Designing a nanobody against a NUDIX domain-containing protein

The target is a NUDIX domain-containing protein from Bacteroidota, possibly a single domain of it: MKYIDCVGLIVVENRELMLAFSKNKNAWYLPGGKVDAGETPLQAMQREIREELNMDLPADSLHWYYHITAPAFGENNVEMRQNCFLHQLRQTPQPSAEIGAVRFFSLETYRKEQHQVRGVLLAFEKLQQDGLVD

The starting binder is a nanobody of 120 residues: QVQLQESGGGLVQAGGSLRLSCAASGSDDFTIKDGWYRQAPGKQRELLASIAFNGSTYYADSVKDRFTISRDNAKNTVYLQINSLKPEDTAVYYCNSLRVSAEYEKPDYWGQGTQVTVSS

Both chains are numbered sequentially, without an antibody numbering scheme. The structures, and the verdicts on whether binding rises, falls or holds, are computed rather than measured.

The starting nanobody sits against target strands and the end of a helix. In CDR1, F30 rests on target H63 and L86, I32 meets target Y65 and L132, and K33 hydrogen-bonds to the backbone of target D130. In CDR2, F53 lies against target L86 and L132, while N54 touches target Q88 and hydrogen-bonds to the backbone of target V12. In CDR3, L98 contacts target D130, V100 contacts target W64, and E105 lies along target W64 and Y66 and forms a salt bridge with target K126.

Each trial makes swaps in the parent sequence, meaning the best binder so far, and is compared with it.

Trial 1. Problem: Is binding predicted to be impaired by K33N/E103K? Solution: Yes, severely, so the parent sequence stays. K33 bonds to the backbone of target D130, and E103 only grazes target W64. The variant cannot be placed reliably, so its contacts are unknown. Asparagine may be too short to reach that backbone, but the charge reversal at 103 could also contribute.

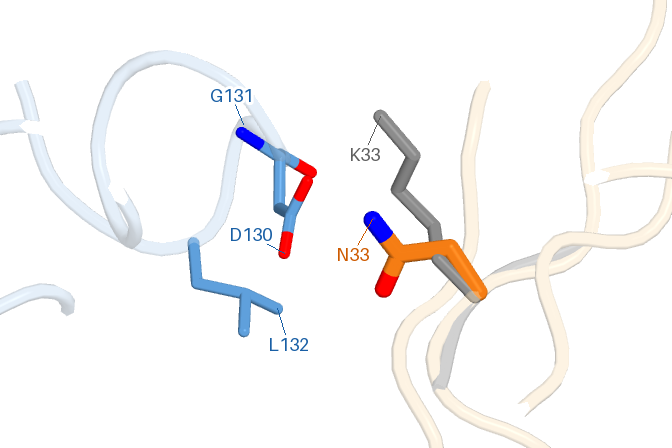
K33N near target D130, G131 and L132, with the variant laid onto the earlier pose; close-ups show old side chains in gray, new ones in orange and target residues in blue. Here and below, any dashes link polar atoms that lie close in one sampled model; the description keeps to bonds found in a majority of the models.

Trial 2. Problem: Can you tell whether K33R/F53Y improves or worsens predicted binding? Solution: It improves it, and both swaps are carried forward. In this model R33 only brushes target D130 and L132, without lysine's hydrogen bond. Y53 keeps the contacts with target L86 and L132, as suits an aromatic ring among leucines, and adds a hydroxyl group. These contacts do not explain the gain, and neither swap can be credited alone.

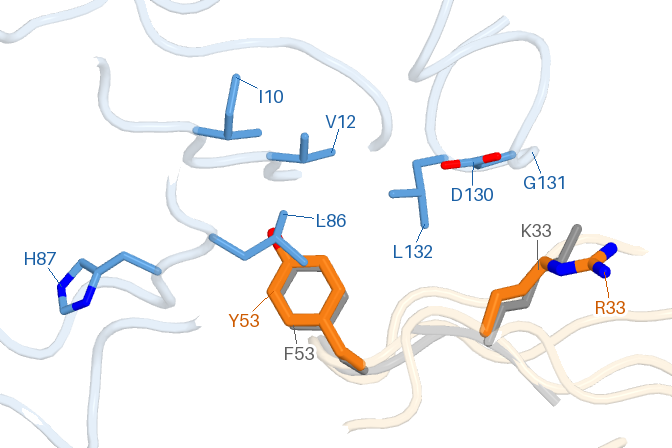
F53Y and K33R beside target L86, H87, D130 and L132.

Trial 3. Problem: Is F30L/Y58L likely to strengthen binding? Solution: No, it is predicted to weaken it greatly, and both swaps are dropped. L30 meets target H63 and L86 as F30 does, and position 58 in CDR2 skims target R15 either way. With the same partners retained, the cause is unclear. Leucine may fit less well than a flat ring at either site.

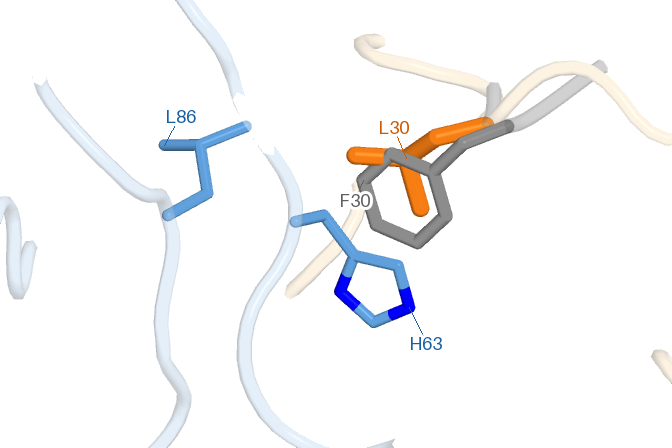
F30L next to target H63 and L86.

Trial 4. Problem: Does A52I/N54T undermine what the parent sequence already does well? Solution: No, predicted binding improves, and this variant becomes the parent sequence. A52 hardly reaches target L132, whereas the larger, hydrophobic I52 sits against it. T54 gives up the bond to target V12 but makes a backbone hydrogen bond with target Q88 and still rests on it. Elsewhere, I32 gains contact with target L86, and Y53 bonds to the backbone of target H87. Together the swaps seem to seat the binder more snugly.

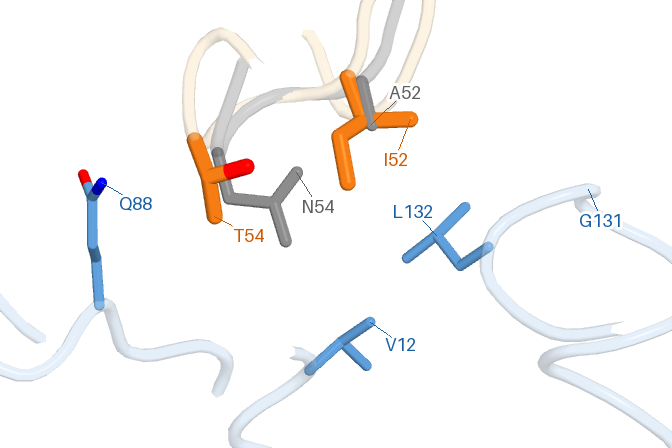
N54T and A52I with target V12, Q88, G131 and L132.

Trial 5. Problem: Explain what R33S/Y104S does to binding. Solution: It sharply impairs predicted binding, so neither swap is kept. In the current parent sequence, R33 hydrogen-bonds to the backbone of target D130, while Y104 in CDR3 grazes target W64. The variant has no dependable pose. As in trial 1, shortening residue 33 accompanies this loss, suggesting that a long, positive side chain suits the helix end, where backbone carbonyls are exposed. Both trials also alter CDR3, however.

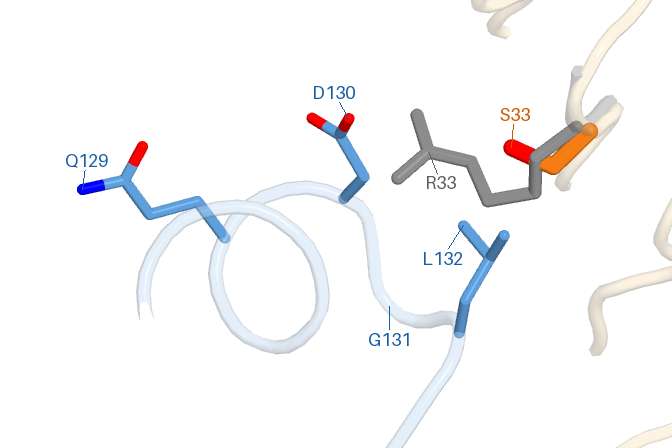
R33S near target Q129, D130, G131 and L132.

Trial 6. Problem: Would Y53R/E103Y strengthen the binder's grip? Solution: No, the modelled grip is far weaker, and the parent sequence stands. Y53 nestles against target L86, H87 and L132 and bonds to the H87 backbone, while E103 is at the fringe of target W64. No trustworthy pose emerges for the variant. Putting a charge among leucines is a plausible cause, though E103Y may share the blame.

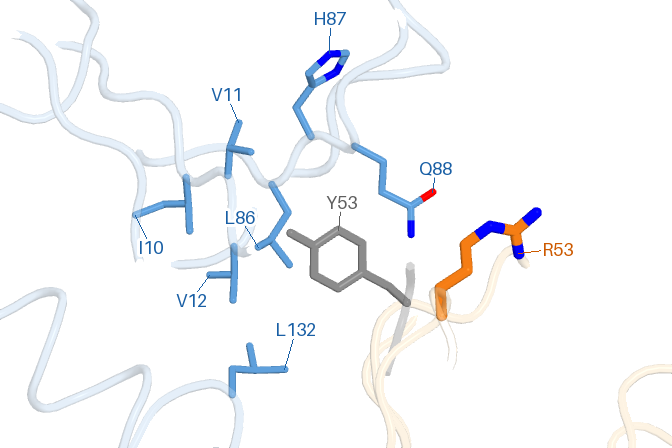
Y53R among target V12, L86, H87, Q88 and L132.

Trial 7. Problem: Is predicted binding impaired by F30I/Y58D? Solution: Yes, and the swaps are discarded. I30 keeps target H63 but loses the contact F30 makes with target L86. D58 turns a faint touch on target R15 into a salt bridge, and R33 gains contact with target G131. These additions apparently fail to make up for the poorer fit at 30, although D58 could carry a cost of its own.

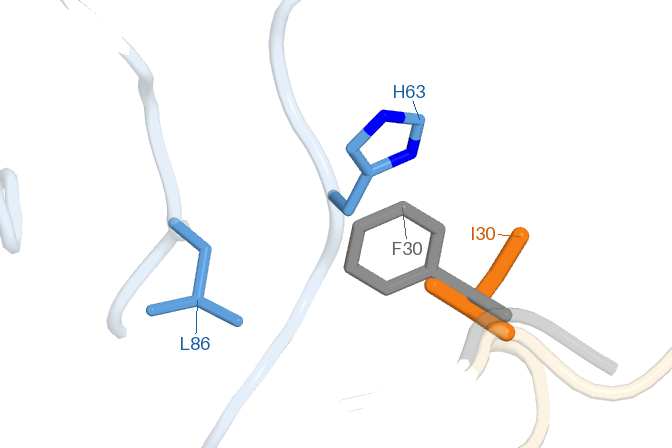
F30I beside target H63 and L86.

Trial 8. Problem: Does I32V/Y58K improve or worsen predicted binding? Solution: It improves it, and both swaps join the parent sequence. The smaller V32 retains isoleucine's contacts with target Y65, L86 and L132. Where Y58 merely skims target R15, K58 lies against it and forms a salt bridge with target D134. That attraction may outweigh the like charge of R15 nearby, but a better fit by valine could also help.

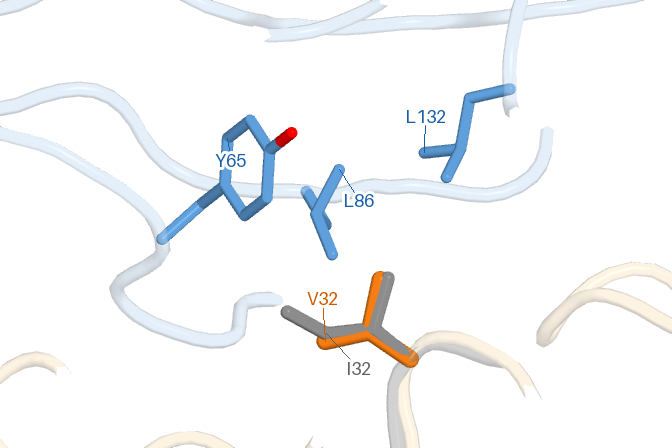
I32V against target Y65, L86 and L132.

Trial 9. Problem: Is F30S/E103W likely to strengthen binding? Solution: No, it probably weakens it, so the parent sequence is retained. The small, polar S30 loses target L86 and scarcely reaches target H63. E103 by now rests on target W64, and W103 extends this contact to target P41, N83 and F85. Any benefit from that broad ring seems insufficient to offset the loss of F30.

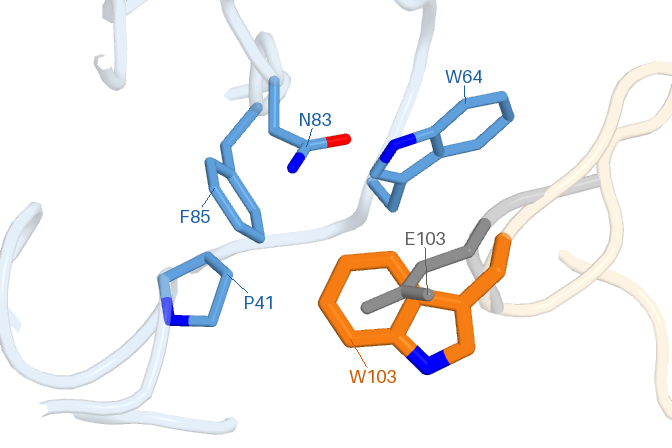
E103W with target P41, W64, N83 and F85.

Trial 10. Problem: Does F30R/S101W undermine the parent sequence's hold on the target? Solution: Yes, predicted binding falls steeply, and neither swap survives. R30 touches and hydrogen-bonds to target H63 but loses target L86. In CDR3, S101 brushes target W64, whereas W101 finds no consistent partner. Y53 gains a bond to the backbone of target V12. The new polar contacts appear to be poor substitutes for hydrophobic packing, though the bulky W101 may also disturb its loop.

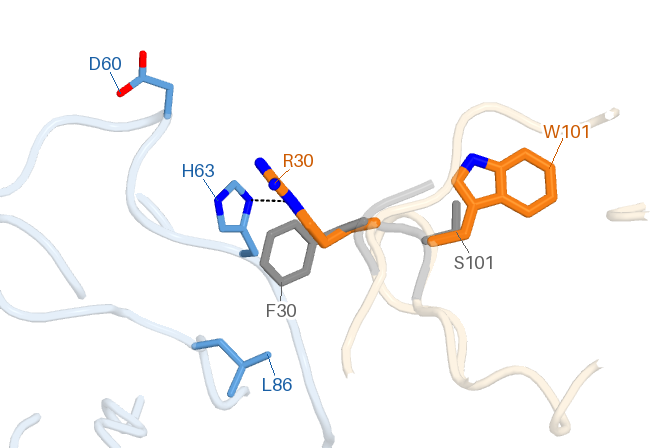
F30R and S101W, shown with target D60, H63 and L86.

Trial 11. Problem: Explain what E105H/K106Q does to binding. Solution: It leaves predicted binding about unchanged, and the parent sequence stays. H105 loses the salt bridge to target K126 and the contact with target Y66, and only grazes target W64. Q106, replacing a lysine with no stable partner, rests on target Y65 and hydrogen-bonds to its backbone and to target K126. Y104 also settles against target W64. The gains and losses may cancel.

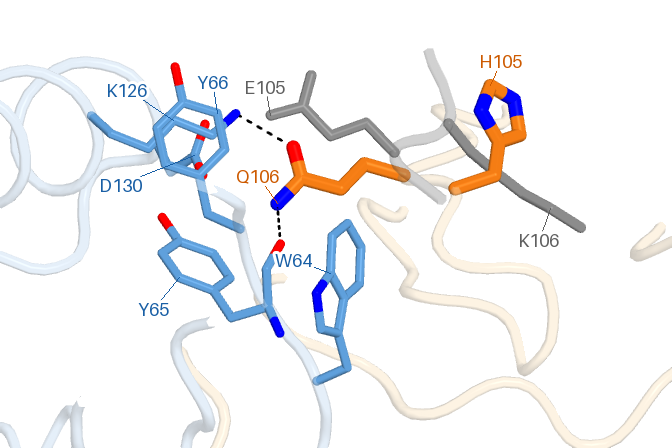
K106Q and E105H near target W64, Y65, Y66 and K126.

Trial 12. Problem: Would R33K/Y104E tighten the binder's grip? Solution: No, predicted binding stays roughly where it is, and the swaps are not adopted. K33 preserves arginine's bond to the backbone of target D130 and also leans on that residue. E104, like tyrosine, hardly touches target W64, while V100 loses a contact that it has with target Y65 in the parent sequence. Either long, positive side chain seems to serve at 33.

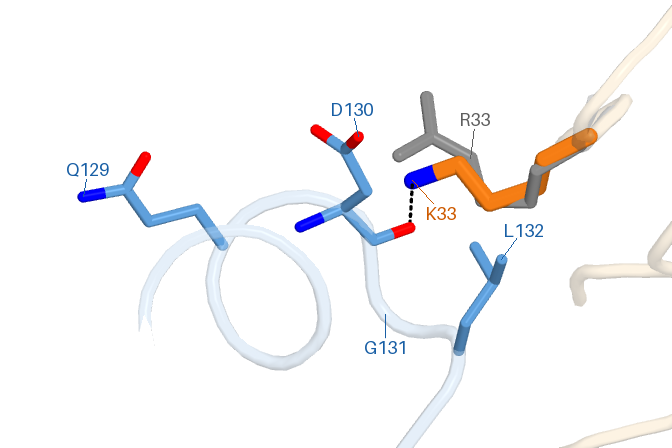
R33K beside target Q129, D130, G131 and L132.

Trial 13. Problem: Is predicted binding impaired by Y104G/E105H? Solution: No, it is essentially preserved, though the parent sequence remains in place. Position 104 stays marginal to target W64 even without a side chain. H105 rests on target W64 but lacks glutamate's links to target Y66 and K126. With no Q106 to compensate this time, the salt bridge looks dispensable.

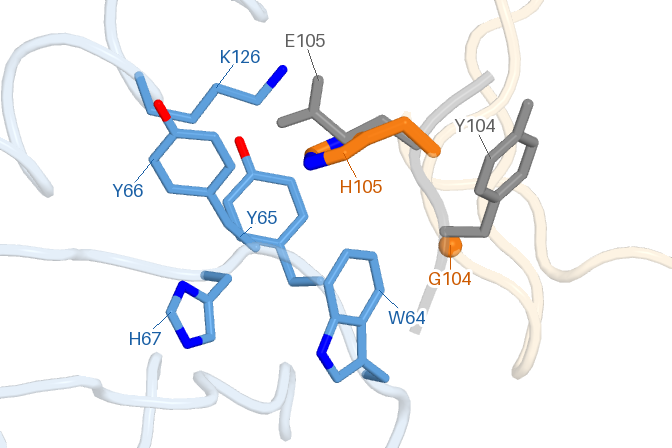
E105H and Y104G with target W64, Y65, Y66 and K126.

Trial 14. Problem: Can you tell whether V100A/Y104L improves or worsens predicted binding? Solution: It worsens it, and the swaps are set aside. V100 fits against target W64 and Y65, which the shorter A100 barely reaches, and E105 loses contact with target Y66. L104, like Y104, only skims target W64. Since position 104 accepts very different residues in trials 12 and 13, losing valine's hydrophobic bulk is the likelier cause.

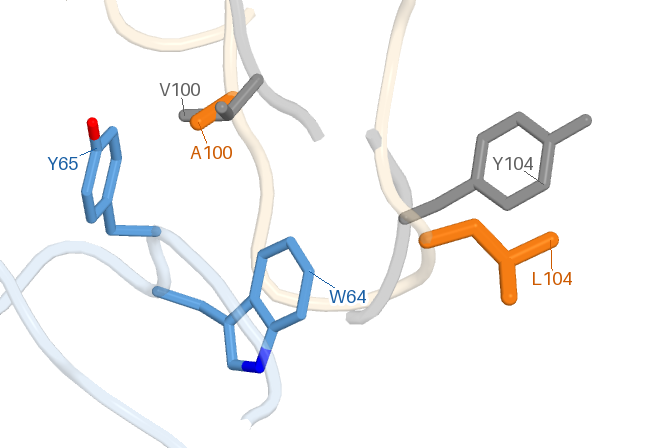
V100A and Y104L next to target W64 and Y65.

Trial 15. Problem: Is F30A/S101T likely to strengthen binding? Solution: No, it is predicted to weaken it greatly, and the parent sequence is kept. A30 still meets target H63 but no longer reaches target L86. T101 grazes target W64 as serine does, and Y53 again gains a bond to the backbone of target V12. Removing the ring at 30 probably matters more than the modest change at 101, though no variant separates them.

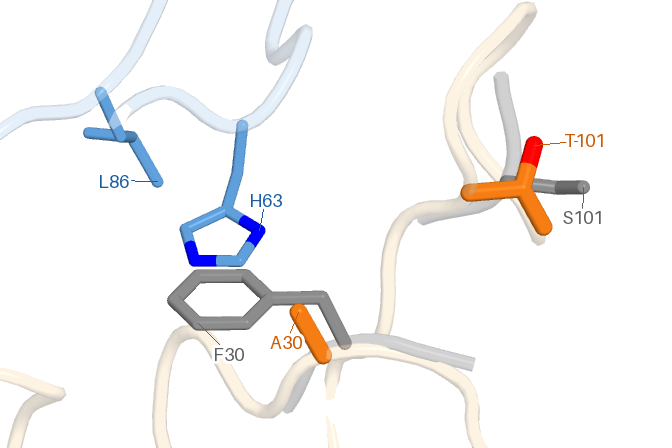
F30A beside target H63 and L86.

The best design overall comes from trial 8 and carries I32V/K33R/A52I/F53Y/N54T/Y58K. It is predicted to bind far better than the starting design, and its modelled interface is confident: QVQLQESGGGLVQAGGSLRLSCAASGSDDFTVRDGWYRQAPGKQRELLASIIYTGSTKYADSVKDRFTISRDNAKNTVYLQINSLKPEDTAVYYCNSLRVSAEYEKPDYWGQGTQVTVSS

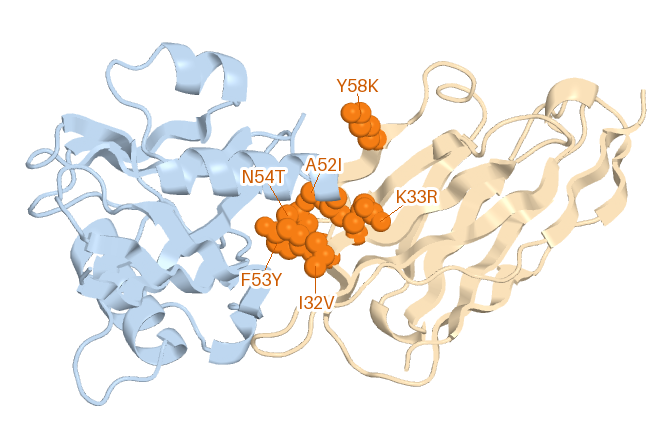
The whole final complex, with the target in pale blue, the binder in pale orange and side chains that differ from the start as orange spheres.

The predictions favor a binder that covers target H63, Y65, L86 and L132 with well-fitted, largely hydrophobic side chains: phenylalanine at 30, valine at 32, isoleucine at 52 and tyrosine at 53. Valine at 100 extends this cover to target W64. Around that core, they favor arginine or lysine at 33 for the backbone of target D130, threonine at 54 beside target Q88, and lysine at 58 within reach of target D134. Binder positions 104 to 106 appear more forgiving.

The changes to avoid are replacing F30, shortening residue 33 or 100, and putting arginine at 53, although each is tested only alongside another swap. In these models, an added salt bridge or hydrogen bond does not rescue a variant that loses F30's contact with target L86.